Designing a minibinder against a Povalibacter DUF4412 protein

A tryptophan lies on a strand of the target, in a stretch of sheet it shares with methionines, lysines and glutamates. The target is a DUF4412 domain-containing protein from Povalibacter, possibly just one domain of it, and the binder is a helical protein of 65 residues.

Target sequence: MLRNTRVHWFAASLGMCAFFSGQALAADVYQGTVKFKNAAGKPVTATLVITLDKAMAEEDRKAVAEQVKANPDSAKSVLAGKPQLGTIQAEDRSVPIRFASVTPMDNGDSVIVISDEPMGFLGGSKKSKKGFDLTYAMISTKASGPGKGEIGPAAKIKWMDSGAPAPVRYDNQIVWIEDVTKTPKP

Starting binder: MSLDDEAFLLYEILAHKWSYADNTEKYKKLLIELHEYYELIDKGDIKKAKKIIKKFKKYIKENFG

Co-folded model of the target and the binder:
Amino acid sequence: MLRNTRVHWFAASLGMCAFFSGQALAADVYQGTVKFKNAAGKPVTATLVITLDKAMAEEDRKAVAEQVKANPDSAKSVLAGKPQLGTIQAEDRSVPIRFASVTPMDNGDSVIVISDEPMGFLGGSKKSKKGFDLTYAMISTKASGPGKGEIGPAAKIKWMDSGAPAPVRYDNQIVWIEDVTKTPKP
Amino acid sequence: MSLDDEAFLLYEILAHKWSYADNTEKYKKLLIELHEYYELIDKGDIKKAKKIIKKFKKYIKENFG
């Protein structure tokens, strides 16, 4: 199995007792280019990959918003208690997605993803302030051609009355995401 | 709709228009200014924050209908 992987490299090695055929479902994968300064202050261009394995139900999004509005200092702990929905990855860094929202637009989608963990040096910041300890990314996709977005690798987030999350302040400069593409689901 | 929700809606519209724009630098500057709304609210400068919203409502109406 491991060395002589047949035509099907389904990972029985995952140790799951359930039927693994469900593991073949494709995730939504968004990929773009970010430019930032690393910890040494040097400019870097990297690929940002957002993998969204699971949707987040409207009621779960609203529950997060209500909990955080009742106690704003709890945002990180509230998010950490949510199931992982996917990942935000750049270079050797990967953070879990704890909140996701996909809003249909005329010719694509608006996608918001939040991690309870910061991505640190992605924006060149060596320090974070109290309350700037989340990752926030918002992207606009297109049916064809490249999309665009932004990422706050050390963000503070405000939850609107509508339940929508917005980055109130970035500890770092805005990191723009260029040439966003989406891998189609099968 | 609250003032904060209006600001976010304007942000979302503008960011979406930016995704189709040939001149991305103009839209980046506008998005940066709209991010300033949230900082002004956090500082308690409600009057300046409202001026930003009013400016962007007018801009959207005049440029995108």

The binder's first two helices lie across that sheet, with the second covering the tryptophan, target Trp176. Each round swaps one or two binder residues in the current lead, the best design so far. All structures and binding outcomes here are computed predictions, with no experiment behind them.

Round 1. With Ser2→Ile and Asp5→Glu, is the binder predicted to retain less affinity than the starting design? Result: yes, it retains less. The variant cannot be placed reliably on the target. Ser2, ahead of the first helix, only grazes target Asp161, while Asp5 hydrogen-bonds to target Ser162, including its backbone. Glutamate keeps the charge but may overreach that loop, though either swap could be responsible.

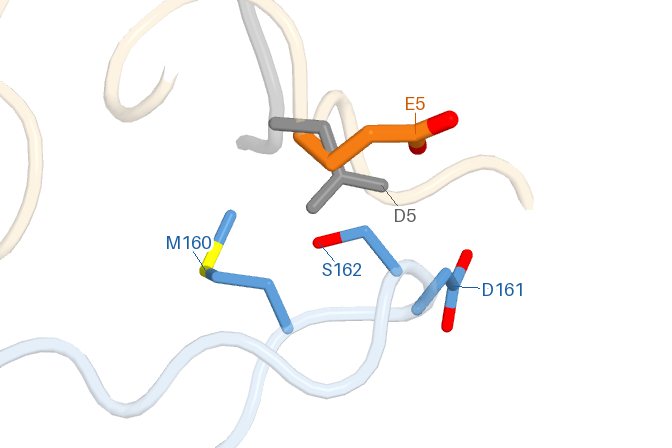
Asp5→Glu beside target Met160, Asp161 and Ser162, with the old side chain gray, the new one orange and target residues blue. These views use one predicted model apiece and draw its polar contacts as dashes; only those that persist from model to model count as bonds in the text.

Round 2. We need a binder at least as good as the current lead. Does His35→Phe with Ile60→Tyr clear that bar? Result: yes, it is predicted to surpass it, and both swaps carry forward. On the second helix, His35 hydrogen-bonds to target Glu150 and rests against Tyr170 and Ile174. Phe35 gives up the bond and packs against target Glu150, Arg169 and Ile174, whose carbon chains may suit a nonpolar ring. Elsewhere, binder Ser2 gains a hydrogen bond to target Asp161 and binder Ile41 meets target Lys158, while binder Ser19 loses its backbone bond to target Lys142. Position 60, on the third helix, makes no lasting contact before or after, but its share of the gain is unknown.

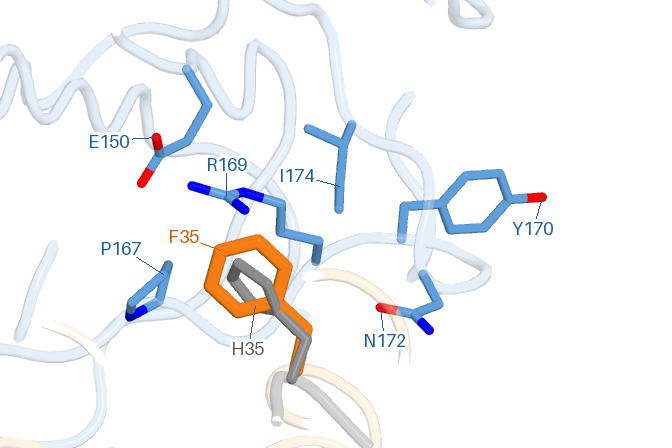
His35→Phe among target Glu150, Arg169, Tyr170 and Ile174.

Round 3. Weaker or stronger in prediction: the binder with Tyr20→Trp and Lys28→Trp? Result: much weaker. Tyr20, in the loop between the first two helices, touches target Asn107 and Lys142 and hydrogen-bonds to the Asn107 backbone. Lys28, on the second helix, lies against target Trp176 and forms a salt bridge with Glu178. The variant has no dependable pose, so crowding and the lost charge remain only possible causes.

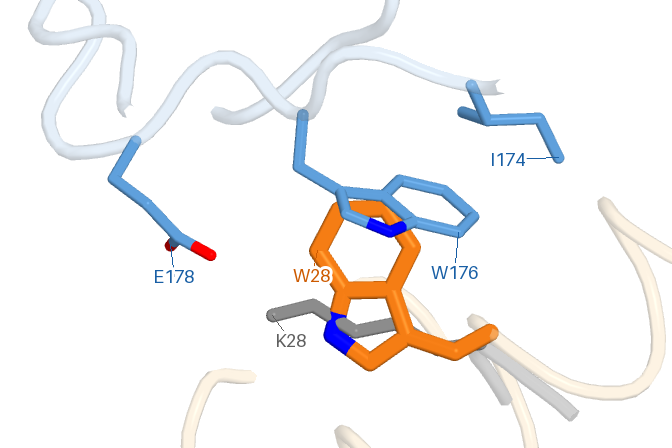
Lys28→Trp near target Trp176 and Glu178, overlaid on the earlier pose.

Round 4. Does Lys28→Phe alone leave less predicted affinity than the current lead has? Result: yes, far less. No convincing complex emerges. A ring might seem a natural partner for target Trp176, but lysine offers both a flexible carbon chain for the tryptophan and a positive tip for Glu178. Losing that combination may explain round 3 as well.

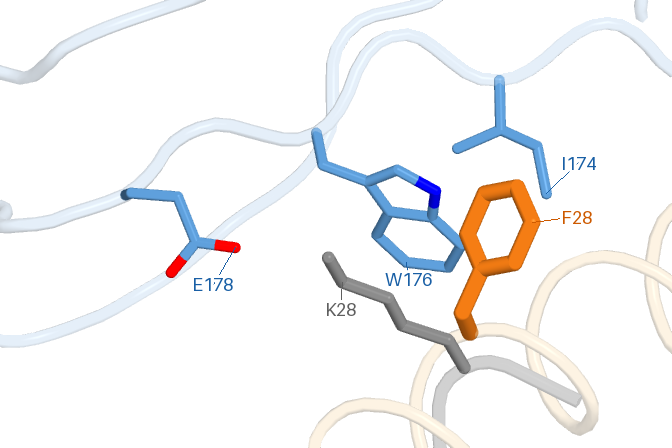
Lys28→Phe near target Trp176 and Glu178, overlaid on the earlier pose.

Round 5. Can Tyr38→Ala with Asp42→Tyr at least match the current lead? Result: no, its predicted binding falls far short. Late in the second helix, Tyr38 covers target Met160 and Ala166, and Asp42 touches target Val168 and forms a salt bridge with Lys156. The variant's placement is uncertain. Stripping away a ring and removing a charge could each be costly.

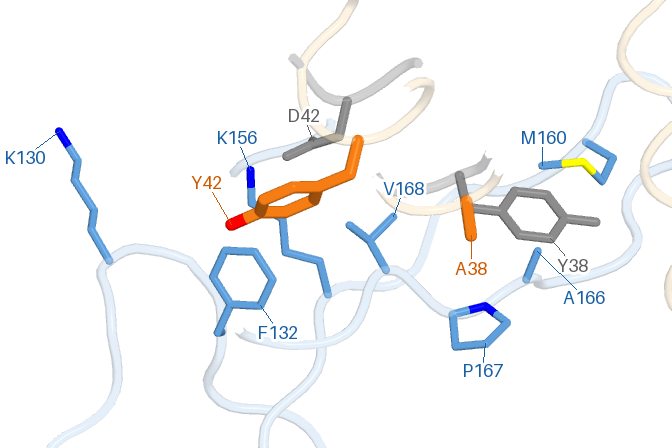
Tyr38→Ala and Asp42→Tyr near target Lys156, Met160, Ala166 and Val168, overlaid on the earlier pose.

Round 6. Should we expect weaker or stronger binding with Ile32→Val and Glu39→Ile? Result: weaker. Both sit on the second helix, Ile32 against target Ile174 and Trp176, and Glu39 just brushing target Val168, Asp171 and Asn172. With no trustworthy pose, the cause stays open. Valine shortens a packing side chain, and isoleucine puts a greasy group beside polar neighbours.

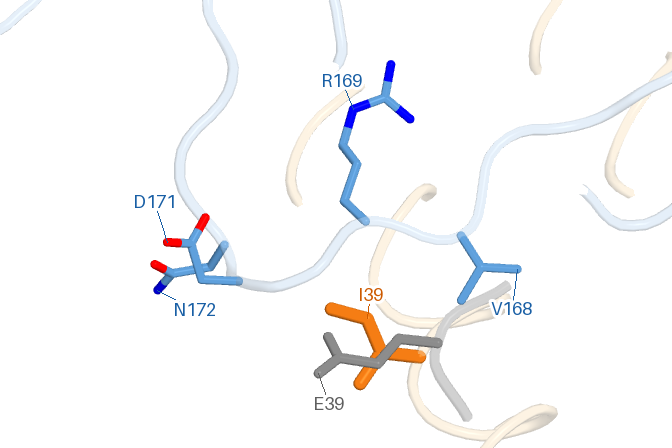
Glu39→Ile near target Val168, Arg169, Asp171 and Asn172.

Round 7. Is Tyr11→Ile predicted to hold the target less tightly than the current lead? Result: yes, far less tightly. From the first helix, Tyr11 packs against target Met138, Glu150 and Pro167 and hydrogen-bonds to Glu150. The variant finds no well-defined position. Isoleucine has neither the ring's reach nor its hydroxyl, which suggests that being hydrophobic is not enough here.

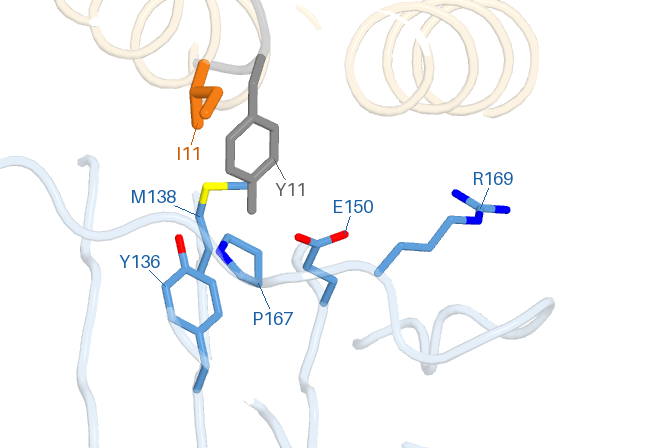
Tyr11→Ile near target Met138, Glu150 and Pro167.

Round 8. The bar is still the current lead. Does Glu12→Asp clear it? Result: no, it is predicted to fall well short. Glu12, on the first helix, leans on target Met138, and the aspartate variant cannot be positioned with confidence. The charge is unchanged, so the likely causes are shorter reach and aspartate's poorer fit in helices.

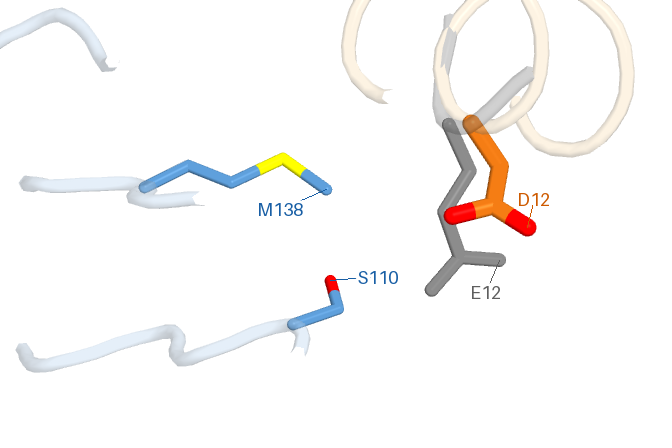
Glu12→Asp near target Ser110 and Met138, overlaid on the earlier pose.

Round 9. Weaker or stronger, as modelled: the binder with Asp42→Gln? Result: weaker. Again the pose is unresolved. Glutamine is polar but neutral, so it cannot keep the salt bridge from Asp42 to target Lys156. This single swap suggests that the negative charge is useful.

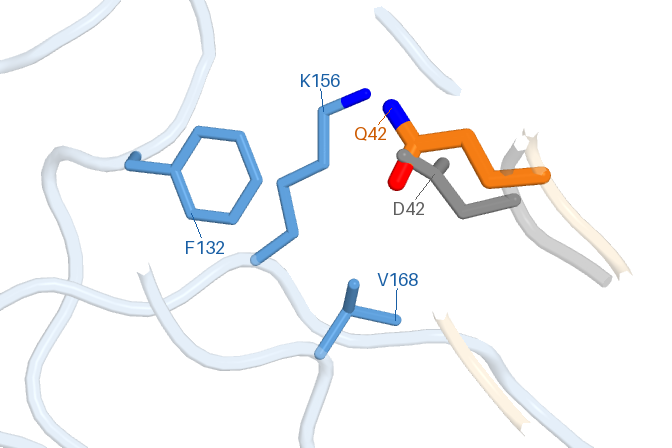
Asp42→Gln near target Lys156 and Val168, overlaid on the earlier pose.

Round 10. Does Tyr38→Phe retain less predicted affinity than the current lead? Result: no, it holds more, and becomes the current lead. Phe38 keeps the tyrosine's contacts with target Met160 and Ala166 and adds Pro167. Only a hydroxyl is removed, and it has no hydrogen bond to the target to lose. This nonpolar patch appears to prefer a plain ring.

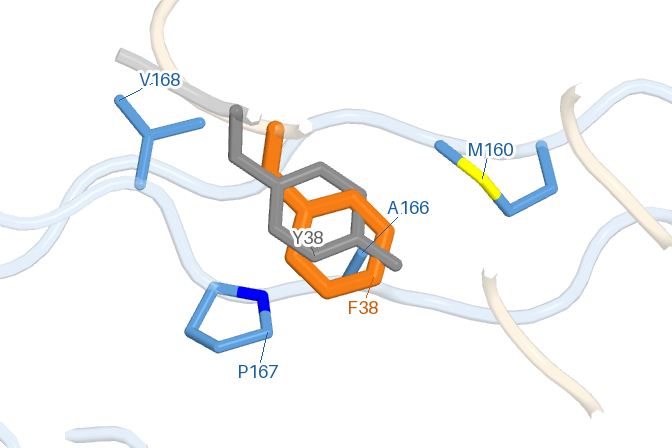
Tyr38→Phe among target Met160, Ala166, Pro167 and Val168.

Round 11. Does Tyr20→Asp with Lys28→Asp measure up to the current lead? Result: no, its expected affinity is far lower. The variant has no credible placement. Asp20 removes the ring that rests on target Asn107 and Lys142, and Asp28 replaces the partner of target Glu178 with a like charge. Given round 4, the swap at 28 could be enough to explain the drop.

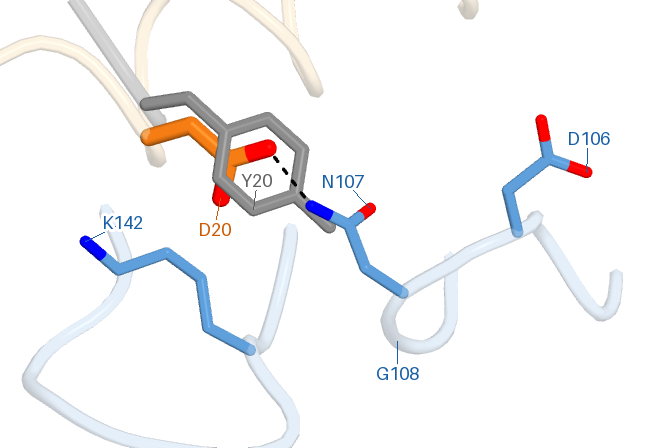
Tyr20→Asp near target Asn107 and Lys142.

Round 12. Is binding predicted to be weaker or stronger with Ser2→Asn and Lys28→Met? Result: much weaker. Ser2 now hydrogen-bonds to target Asp161, a contact asparagine may not reproduce. Methionine mimics lysine's chain beside target Trp176 but offers Glu178 no charge. That fits the earlier swaps at 28, though two changes and an uncertain pose prevent a firm conclusion.

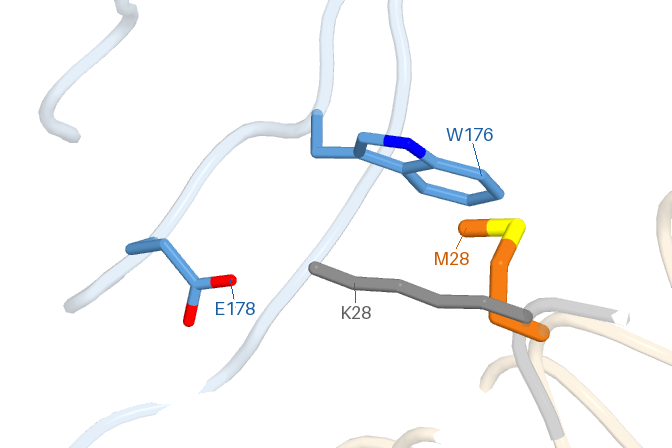
Lys28→Met near target Trp176 and Glu178, overlaid on the earlier pose.

Round 13. With Ser2→Asp and Asp5→Asn, is less affinity expected than for the current lead? Result: yes, much less. The prediction settles on no clear arrangement. Asp2 puts an acid where serine bonds to target Asp161, inviting repulsion, and Asn5 may be a poorer hydrogen-bond acceptor for target Ser162. Their effects cannot be separated.

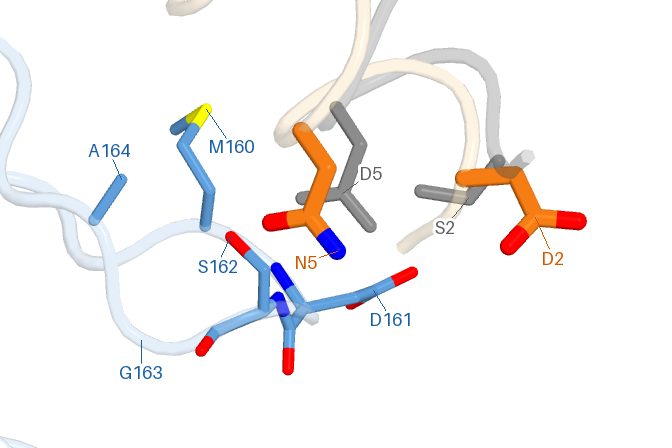
Ser2→Asp and Asp5→Asn near target Asp161 and Ser162, overlaid on the earlier pose.

Round 14. We want to equal the current lead or beat it. Does Glu39→Gln with Asp42→Tyr manage that? Result: no, predicted binding falls far short. Where Glu39 barely reaches the target, Gln39 packs against its Val168 and hydrogen-bonds to its Arg169 backbone. Tyr42 touches target Lys156, Lys158 and Val168, but the salt bridge is gone. The binder also shifts, with its Thr24 leaving target Lys148 and its Phe38 leaving target Met160. New local contacts apparently do not make up for these losses.

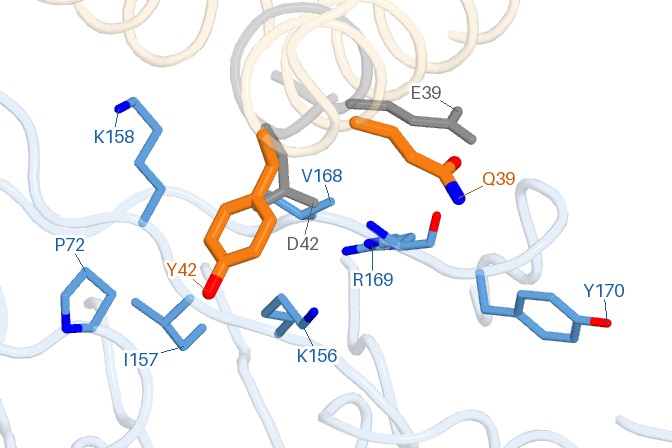
Glu39→Gln and Asp42→Tyr near target Lys156, Lys158, Val168 and Arg169.

Round 15. Weaker or stronger in the model: the binder with Tyr20→Ala and Ile32→Lys? Result: much stronger, and both swaps enter the current lead. Ala20 abandons the hydrogen bonds to target Asn107 and only skims Lys142. Lys32 gives up isoleucine's packing on target Trp176 and just grazes Ile174. The gains lie on the first helix, where binder Phe8 reaches target Pro167, binder Glu12 hydrogen-bonds to target Ser110, and binder His16 meets target Gly108. Meanwhile binder Ser2, Tyr11 and Trp18 lose contacts with target Asp161, Pro167 and Lys148, respectively. The helix may settle better, but the contacts do not clearly explain so large a gain, and neither swap is tested alone.

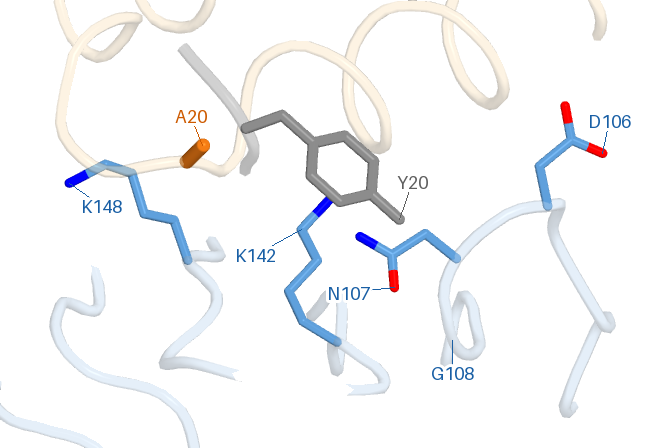
Tyr20→Ala near target Asn107, Lys142 and Lys148.

Round 16. Is the binder with Asp5→Met and Ala15→Gly predicted to retain less affinity than the current lead? Result: yes, far less. No reliable pose is found. Methionine removes a like charge near target Asp161 but cannot make aspartate's hydrogen bonds to Ser162. Ala15 only brushes target Met138 and Ser140, yet glycine could loosen the first helix. Either may contribute.

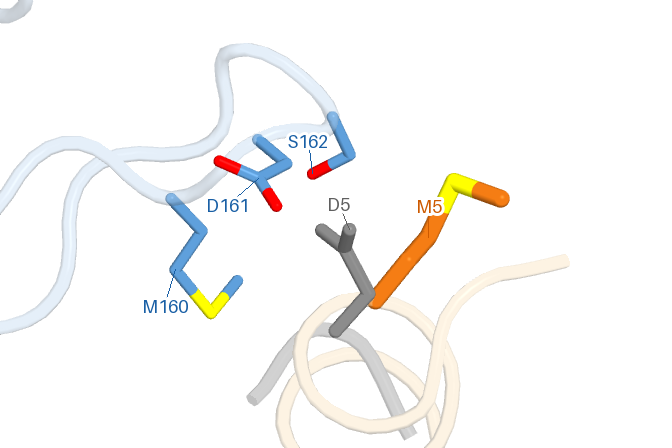
Asp5→Met near target Met160, Asp161 and Ser162.

Round 17. Does His16→Gln reach the bar set by the current lead? Result: no, it is predicted to miss by a wide margin. From the first helix, His16 nestles against target Met105, Gly108, Asp109 and Ser140, hydrogen-bonding to Ser140 and the Asn107 backbone. The variant's position is left in doubt. Glutamine can also hydrogen-bond, so the flat ring and its bonding geometry probably matter.

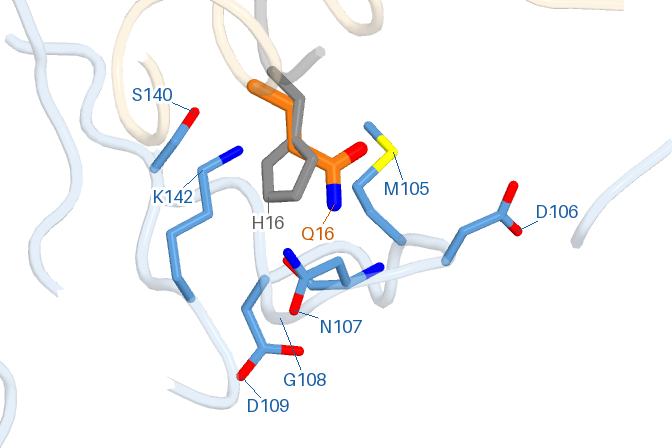
His16→Gln near target Met105, Asn107, Gly108, Asp109 and Ser140, overlaid on the earlier pose.

The best design overall comes from round 15 and carries Tyr20→Ala, Ile32→Lys, His35→Phe, Tyr38→Phe and Ile60→Tyr. It has a confidently modelled interface and is predicted to bind far better than the start.

Final binder: MSLDDEAFLLYEILAHKWSAADNTEKYKKLLKELFEYFELIDKGDIKKAKKIIKKFKKYYKENFG

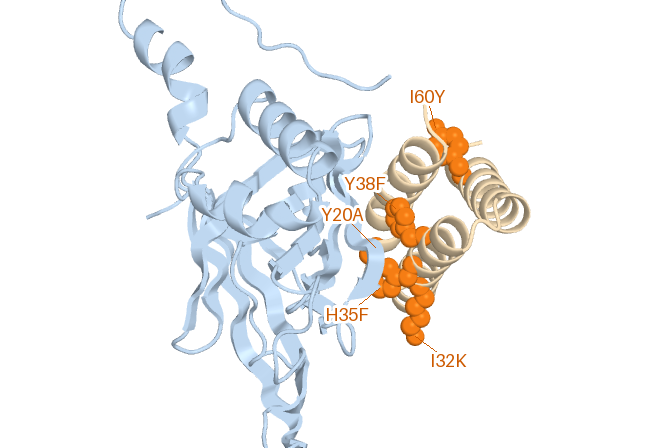
The final complex, with the target pale blue, the binder pale orange and side chains that differ from the start as orange spheres.

So what does this target want? The predictions favor nonpolar rings over the target stretch from Met160 to Ile174, supplied by binder Phe8, Phe35 and Phe38, although only the last is tested in isolation. They also favor precisely shaped polar groups on the first helix: Tyr11 for target Met138 and Glu150, a full-length Glu12 for target Met138 and Ser110, and His16 for the target loop around Asn107. Asp5, bonded to target Ser162, looks worth keeping, though it is only ever swapped alongside another residue.

On the second helix, the predictions favor Lys28 against target Trp176 and Asp42, even though their earlier salt bridges are not among the final design's main contacts. Binder Tyr27 and Leu31 also cover target Trp176, and binder Asp4 pairs with target Lys158, but these go untested. Ala20 and Lys32 are favored as a pair despite hardly touching the target.

The predictions argue against aromatic, neutral or acidic replacements for Lys28, against neutralizing Asp42, and against assuming that a similar side chain will serve at 12 or 16. They reward a good fit across the whole interface over extra contacts at one spot.